# A nanobody interface on reductive dehalogenase subunit A

The starting design is a 119-residue nanobody (VHH) that sits against bacterial reductive dehalogenase subunit A mainly through CDR3, with a small contribution from CDR1. All structures and binding effects described here are computed predictions, not experimental measurements.

Target sequence: MTVTRFQDFPLADRDREWDGDSAEQRVRKWAGAEDEPNAAYRDAHVWYDGEKPENFTSYKLLFADVIGGELKAVPRAVMAAGNVMQGGRGGVDLPPGDIDRVKNHLARYYQKMGETAPWDR

Starting design: QVQLQESGGGLVQAGGSLRLSCAASGSILVFDVMGWYRQAPGKLRELVAAISSGGSTDYADSVKGRFTISRDNAKNTVYLQMNSLKAEDTAVYYCNAKGNFHRVDLNYWGQGTQVTVSS

This is the structural model for those sequences.
């Protein structure tokens, strides 16, 4: 029910491979969130369910990884999330009222990469 | 931009064959399940065939032995070979792709392609 605040994390290399499961594990450990989610864990995701913040499954659209001990936004993850969101109104299991805010959050990382998000072209 | 684009529909005589194709353009995901549904006028949309990314298939009883579903994961494309067509196969056929991107469930539908089987 809540889009996370944009934190302007540094970008990983454009060509870095993305594996969401491995990245989630590293982010969980880096954030000190092995037992329960916390703010650092939340900030690595675009969206979370603010009604059930104690559940790991409430946190969606991970876009970051831990690289050299530092949390970084991963360009391939951002672009994969952007492709998913371009259908916008249907086909994604997110609250309809949050769709534009998710797109706006991702668009800021597109802009940081020197790109324009598909829906803003 | 994820779009499902069906092709291969049309008019065919009973006993004939058609091959439907559906490409999921704009996606870098390999969908967990792709499939075909159909809807005849005045009827509910029903599953025809589904295929997992690993190749496991599921068919409606009414089409077993006559229809074959397949997919090409590299092209993000699903196919339906329809043989021994009957008048009752007349319907709009919809492509469907289901998956997940980091805990977001995905369920995309095509626009549909008309299949008409004349007797």
């Amino acid at each position: 029910m809540t889009v996370t605040r944009f934190q302007d994390f540094p970008l990983a290399d454009r060509d870095r491979e993305w594996d969401g499961d491995s990245a989630e594990q590293r982010v969980r450990k880096w954030a000190g969130a092995e037992d329960e989610p916390n703010a650092a864990y939340r900030d690595a995701h675009v969206w979370y369910d603010g009604e059930k913040p104690e559940n790991f499954t409430s946190y969606k659209l991970l876009f970051a990884d831990v690289i050299g001990g530092e949390l970084k936004a991963v360009p391939r993850a951002v672009m994969a999330a952007g492709n998913v969101m371009q259908g916008g109104r249907g086909g994604v299991d997110l609250p309809p009222g949050d769709i534009d805010r998710v797109k706006n959050h991702l668009a800021r990382y597109y802009q940081k990469m020197g790109e324009t998000a598909p829906w803003d072209r | 931009q994820v779009q499902l684009q069906e092709s291969g529909g049309g008019l065919v005589q009973a006993g004939g064959s058609l091959r439907l194709s559906c490409a999921a353009s704009g996606s870098i995901l390999v969908f967990d399940v792709m499939g075909w549904y159909r809807q005849a006028p005045g009827k509910l949309r029903e599953l025809v065939a589904a295929i997992s990314s690993g190749g496991s298939t599921d068919y409606a009883d009414s089409v077993k032995g006559r229809f074959t579903i397949s997919r090409d994961n590299a092209k993000n494309t699903v196919y339906l070979q329809m043989n021994s067509l009957k008048a009752e196969d007349t319907a709009v056929y919809y492509c469907n792709a289901k998956g997940n991107f980091h805990r977001v469930d995905l369920n995309y539908w095509g626009q549909g392609t008309q299949v008409t089987v004349s007797s």

Residues are numbered sequentially along each chain, not by an antibody scheme. Binder Phe101 rests on a nonpolar patch formed by target Leu61, Ala80, Ala81 and Val84, and binder Ile28 also meets that Ala80. Binder His102 hydrogen-bonds to the backbone of target Leu61 and Leu62. Binder Arg103 forms a salt bridge with target Glu24 and hydrogen-bonds to the target's Tyr41 and the backbone of its Phe56 and Tyr59. Binder residues 104 to 108 then run along the target's Gly91 to Leu94 loop and past its helical Val84.

Each candidate carries one or more binder mutations and is compared with the template, meaning the best design so far.

## CDR3 along the target helix and loops

With the template as the baseline, Leu106Tyr keeps predicted affinity for the target about level. The leucine touches target Val84 and Val92, while the tyrosine keeps only Val84. CDR1 gains contact with target Met79, Ala80 and Asn83, but CDR3 loses its hydrogen bond to target Tyr41 and some packing on target Gly91 and Val92. These changes may offset each other, and the template stays as it is.

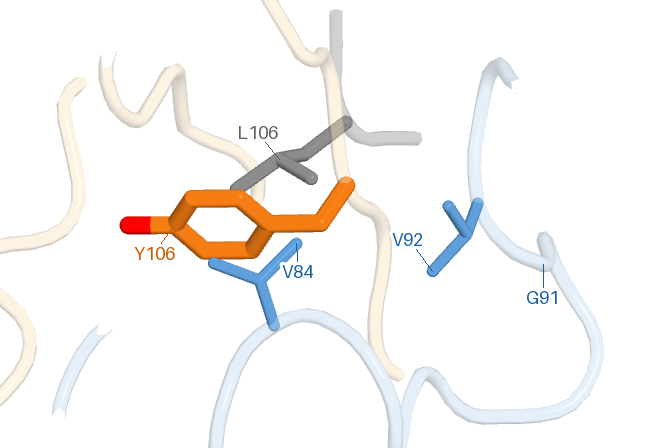
Leu106Tyr beside target Val84, Gly91 and Val92, with the old side chain in gray, the new one in orange and target residues in blue. Throughout, dashed lines are the polar contacts of just the one model drawn; the text follows the consensus of the predictions, so the two can differ.

Here Phe101Met and Tyr108Ser are examined together. Predicted binding is greatly diminished by them. In the template, Phe101 covers the nonpolar patch, and Tyr108 touches target Gly91 and hydrogen-bonds to the backbone of target Val84. The candidate cannot be placed reliably on the target. Lost aromatic surface is a plausible cause, though neither mutation is isolated.

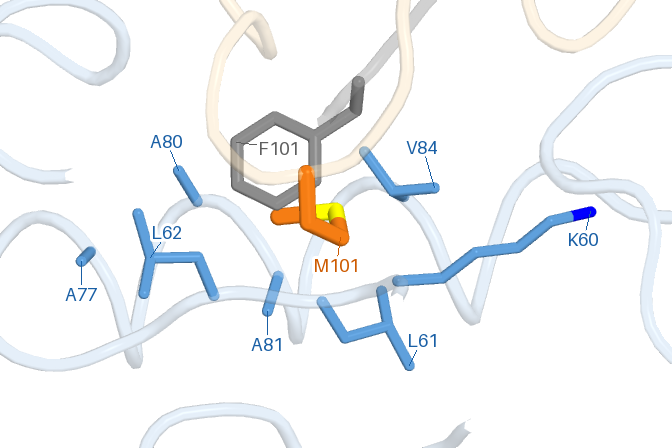
Phe101Met among target Leu61, Ala77, Ala80, Ala81 and Val84.

In comparison to the template, the binder carrying Arg103Met and Asp105Leu shows a large loss of predicted affinity. No dependable binding geometry emerges. Methionine cannot reproduce the arginine's salt bridge or donate its side-chain hydrogen bonds. Leucine removes the like-charge pairing of binder Asp105 with target Asp93, but any relief this brings is apparently too small to compensate.

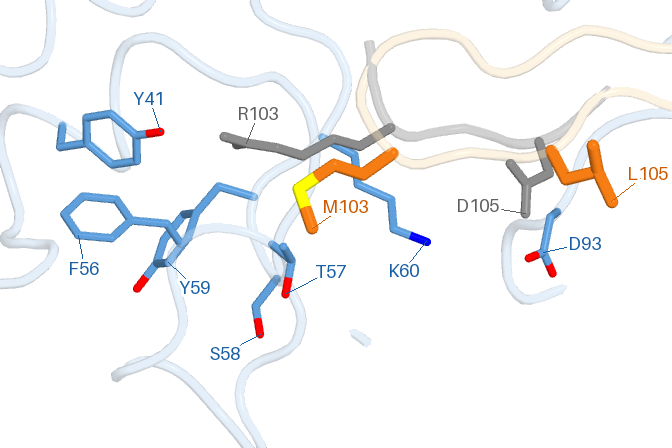
Arg103Met and Asp105Leu laid onto the template's pose, near target Tyr41, Phe56, Tyr59, Lys60 and Asp93.

Taken together, Leu106Phe and Asn107Val are a predicted gain for binding. Phe106 keeps target Val84 and gives up Val92, while Val107 preserves the backbone hydrogen bond to target Gly91. Binder Ile28 now reaches target Met79, and binder Leu29 meets target Ala80 and Asn83. Similar shifts accompany the neutral Leu106Tyr, so the contacts alone do not explain the gain. Both mutations enter the template.

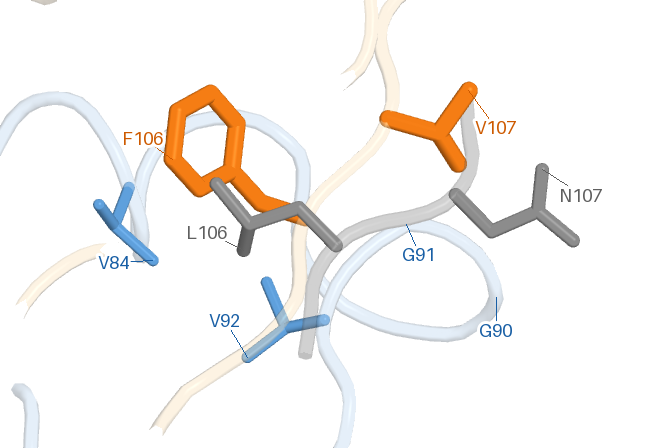
Leu106Phe and Asn107Val beside target Val84, Gly90, Gly91 and Val92.

## The middle of CDR3 and its surroundings

The Val104Asp variant is predicted to bind the target far less avidly than the template. The valine lies against target Lys60, Leu61 and Leu94, and with aspartate the binder finds no convincing placement. A carboxylate probably pays heavily for shedding water beside the leucines, even with a lysine nearby.

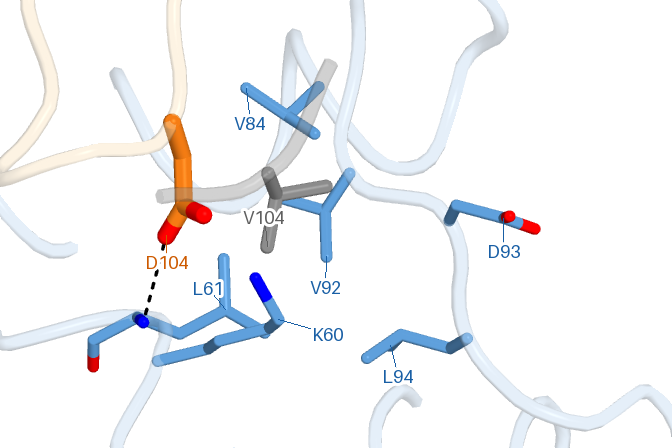
Val104Asp among target Lys60, Leu61, Val92, Asp93 and Leu94.

With the template as the baseline, His102Val plus Arg103Gln lowers predicted affinity. Val102 retains the backbone pairing with target Leu61 and contact with Leu61 and Leu62, but loses the histidine's other hydrogen bonds, which in this template include one to target Glu24. Gln103 merely rests against target Lys60, without the arginine's salt bridge or hydrogen bonds. The thinner polar network probably explains the loss, and the pair is dropped.

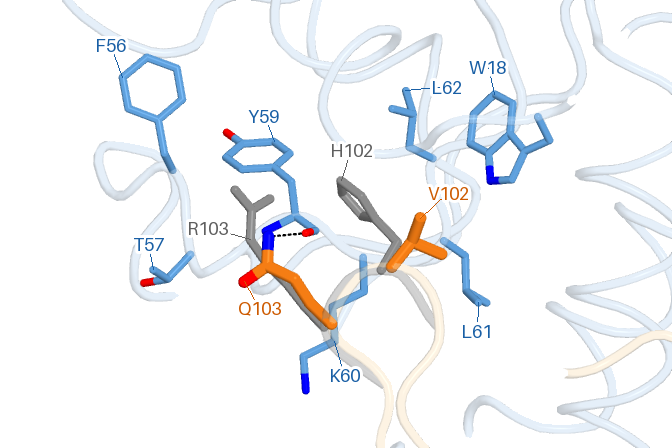
His102Val and Arg103Gln near target Trp18, Phe56, Tyr59, Lys60, Leu61 and Leu62.

Here Ile28Gln and Asp105Pro are examined. Modelled binding is sharply diminished by the pair. In the template, Ile28 touches target Met79 and Ala80, and Asp105 pairs backbone to backbone with target Asp93. The candidate's position is uncertain. Proline lacks an amide hydrogen and may disrupt that pairing, while glutamine may be too polar for the helix surface.

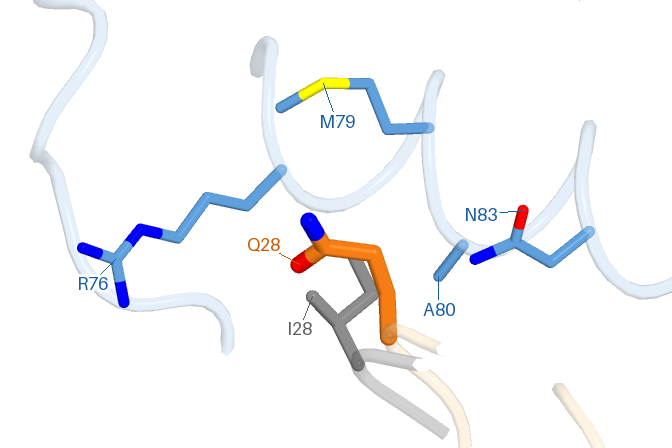
Ile28Gln beside target Arg76, Met79, Ala80 and Asn83.

In comparison to the template, the binder carrying Phe101Trp and Arg103Pro shows a steep loss of computed affinity. It has no trustworthy bound structure. The template's Phe101 is surrounded by target Trp18, Leu61, Ala77, Ala80, Ala81 and Val84, where tryptophan may be too bulky. Proline removes the arginine's polar group and constrains the loop, so either mutation could be responsible.

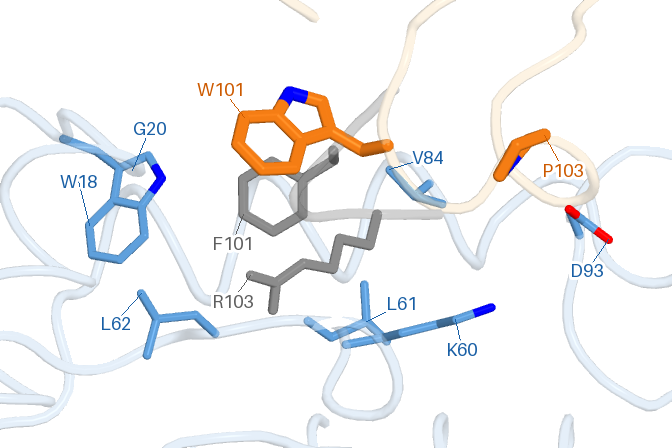
Phe101Trp and Arg103Pro laid onto the template's pose, near target Trp18, Lys60, Leu61 and Val84.

As modelled, His102Met with Phe106Tyr is a gain for binding. Met102 gives up the histidine's side-chain hydrogen bonds but keeps the backbone pairing with target Leu61, and it adds target Trp18 and Gly20 to its contacts with Leu61 and Leu62. Tyr106 stays on target Val84. Elsewhere, binder Ile28 gains a backbone hydrogen bond to target Asn83, and binder Tyr108 meets target Gln86. A flexible nonpolar side chain seems to suit position 102, although the credit cannot be divided. Both mutations are carried forward.

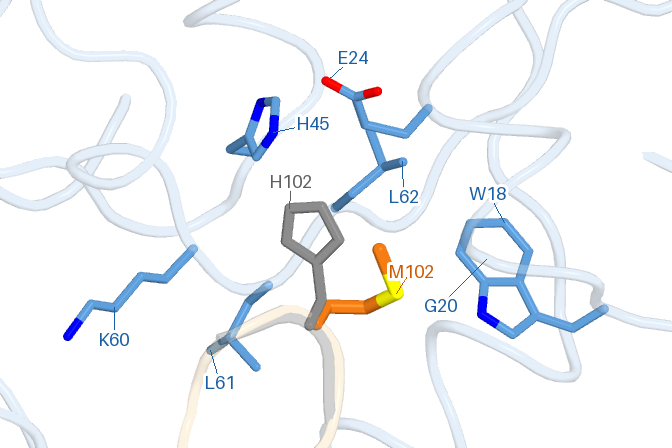
His102Met among target Trp18, Gly20, Glu24, Leu61 and Leu62.

## CDR1 and CDR3 around the target's Asn83 helix

The Leu29Val variant is predicted to bind less avidly than the template. The leucine spans target Ala80, Asn83 and Val84, whereas the shorter valine misses Val84. The backbone hydrogen bond from binder Ile28 to target Asn83 also goes, as does the contact of binder Tyr108 with target Gln86. Leucine's reach may help seat the surrounding interface.

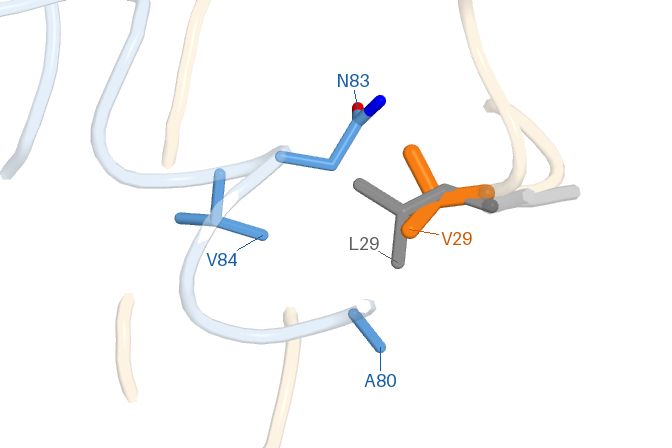
Leu29Val beside target Ala80, Asn83 and Val84.

With the template as the baseline, Leu29Ile plus Arg103Val greatly lowers expected affinity. The new contacts cannot be assigned with confidence. Valine has neither the length nor the charge to engage target Glu24, Tyr41 and the nearby backbone as arginine does. Isoleucine's different branching may also fit the target helix less well.

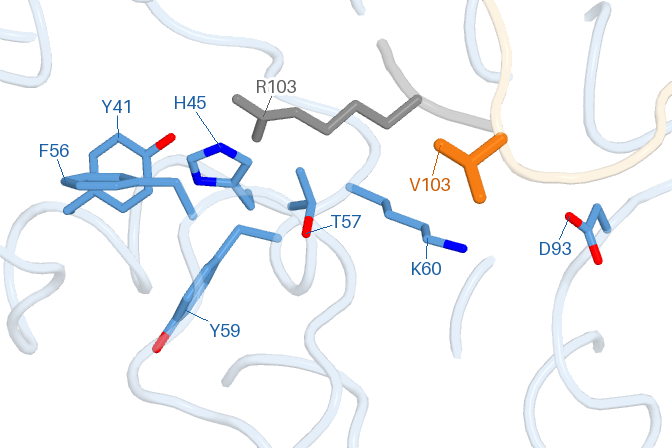
Arg103Val laid onto the template's pose, near target Tyr41, Phe56, Thr57, Tyr59 and Lys60.

Here Ile28Leu and Tyr106Arg are examined. Predicted binding is severely diminished by them. The template's Ile28 lies on target Met79 and Ala80, and its Tyr106 on target Val84, but the candidate settles into no clear arrangement. Replacing a ring with a charge beside that valine may be costly, as may reshaping the side chain at 28.

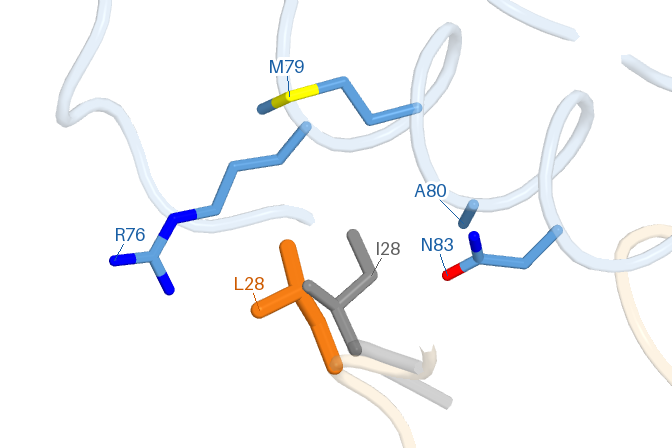
Ile28Leu laid onto the template's pose, near target Arg76, Met79, Ala80 and Asn83.

In comparison to the template, the binder carrying Leu29Lys shows a loss of predicted affinity. The lysine makes no lasting target contact. Binder Ile28 leaves target Met79, and the binder's framework Val2 loses its contacts with target Asn83 and Gln86. Binder Ser27, Val104 and Asp105 gain interactions with target Asn83, Val92 and Asp93 respectively, but these apparently cannot replace the leucine's packing.

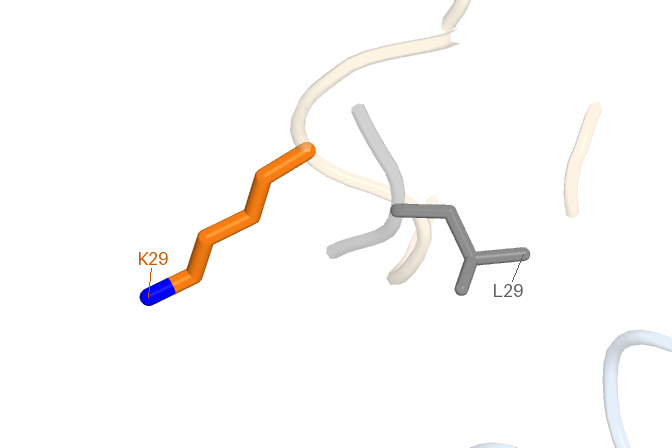
Leu29Lys, with the template laid onto the new pose and no target residue close enough to be drawn.

By prediction, Leu29Ser with Met102Phe is a major loss for binding. The complex is too uncertain to read contacts from. Serine probably cannot cover target Ala80, Asn83 and Val84 as leucine does, and a rigid ring may not follow methionine's path beside target Trp18 and Gly20.

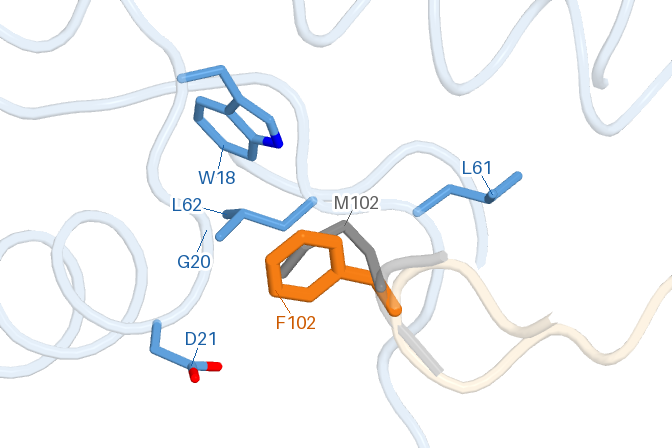
Met102Phe near target Trp18, Gly20, Asp21, Leu61 and Leu62.

## The rim and the polar site of the interface

The Tyr108Phe variant is expected to bind the target more avidly than the template. By this stage the tyrosine hydrogen-bonds to the backbone of target Asn83 and lies against target Gln86 and Gly87. Phenylalanine keeps the packing and drops the hydrogen bond, so no new contact explains the gain. Perhaps the hydroxyl costs more to desolvate than its bond returns. Phe108 joins the template.

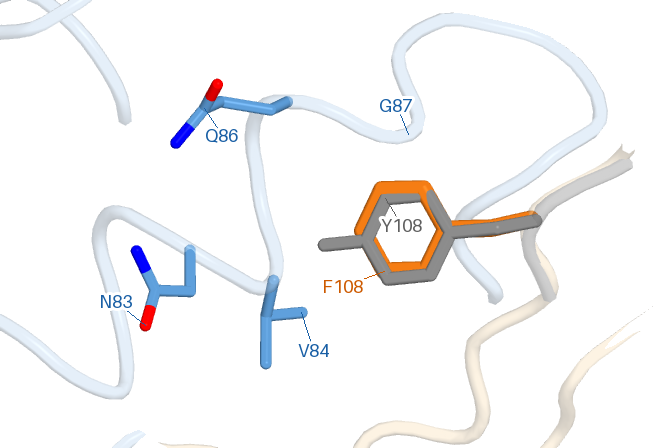
Tyr108Phe beside target Asn83, Val84, Gln86 and Gly87.

With the template as the baseline, Ile28Val plus Tyr106Trp lowers computed affinity by a wide margin. Val28 only grazes target Asn83, losing the backbone hydrogen bond there and the packing on target Met79 and Ala80. Trp106 reaches target Val92 as well as Val84, but binder Val107 stops packing against target Gly91. A looser CDR1, crowding by the larger ring, or both could account for the result.

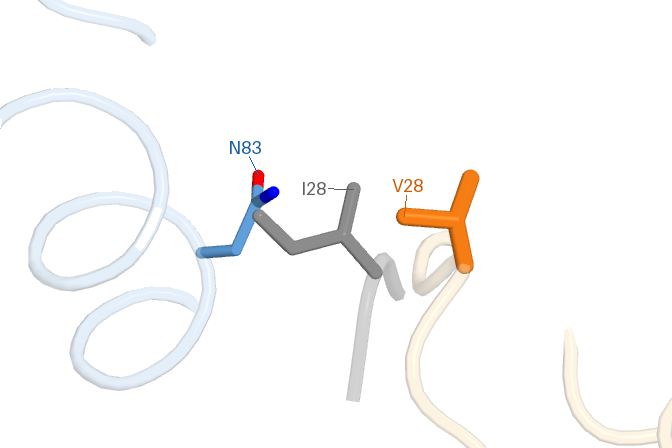
Ile28Val near target Asn83, with the template laid onto the new pose.

Here Leu29Trp is examined. Predicted binding is diminished by it. Tryptophan retains target Asn83 but loses Ala80 and Val84. As with lysine, binder Val2 and Ile28 lose contacts on the helix, while binder Val104 and Asp105 gain them at target Val92 and Asp93. Alongside the valine and lysine results, this suggests that position 29 needs a nonpolar side chain of about leucine's size.

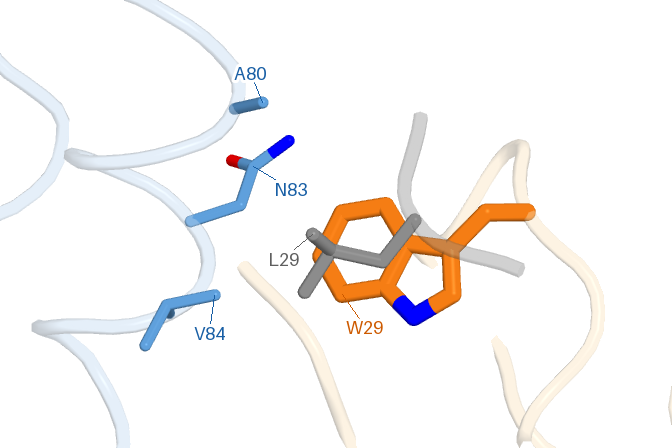
Leu29Trp beside target Ala80, Asn83 and Val84.

In comparison to the template, the binder carrying Arg103His and Tyr106Ser shows a large loss of modelled affinity. His103 still engages target Tyr59 and Lys60, but not Glu24, Tyr41, Phe56 or Thr57. Ser106 touches target Val84 and hydrogen-bonds to its backbone. Binder Phe101 loses target Trp18, Leu61 and Ala77, while binder Met102 picks up target Ala77, Ala80 and Ala81. The loop appears to shift, which may compound the loss of the arginine's network.

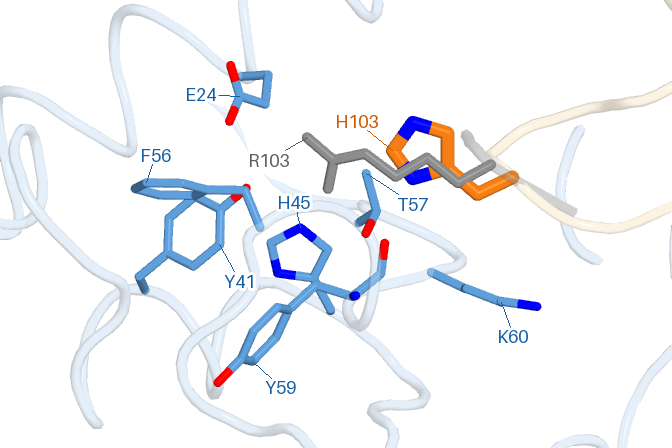
Arg103His among target Glu24, Tyr41, Phe56, Thr57, Tyr59 and Lys60.

## The whole interface

The best design overall carries His102Met, Leu106Tyr (by way of phenylalanine), Asn107Val and Tyr108Phe. It is predicted to bind far better than the starting design, and its interface is modelled with confidence.

Final design: QVQLQESGGGLVQAGGSLRLSCAASGSILVFDVMGWYRQAPGKLRELVAAISSGGSTDYADSVKGRFTISRDNAKNTVYLQMNSLKAEDTAVYYCNAKGNFMRVDYVFWGQGTQVTVSS

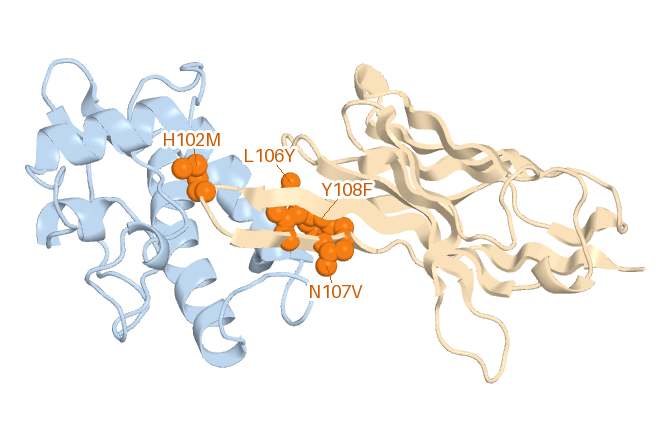
The final complex, with the target in pale blue, the binder in pale orange and the side chains that differ from the start as orange spheres.

## What the target surface wants

The predictions favor a CDR3 built around Phe101 on the target's nonpolar patch, Arg103 reaching target Glu24 and the nearby backbone, and Val104 against target Leu61 and Leu94. Every candidate that replaces one of these fares worse, although Phe101 and Arg103 are only ever changed alongside another position. Backbone hydrogen bonds from binder positions 102, 105 and 107 to target Leu61, Asp93 and Gly91 are present in both the starting and final designs.

Around that core, the predictions favor methionine at 102, tyrosine or phenylalanine at 106 and valine at 107, each adopted as part of a pair. Single mutations support phenylalanine over tyrosine at 108, and leucine over shorter, bulkier or charged side chains at 29. Ile28 seems worth keeping, though it too is tested only in pairs.

The predictions disfavor aspartate at 104 and, on the weaker evidence of paired mutations, proline within CDR3 and arginine, serine or tryptophan at 106. Apart from Arg103, well-fitted nonpolar side chains appear to matter more on this surface than side-chain hydrogen bonds.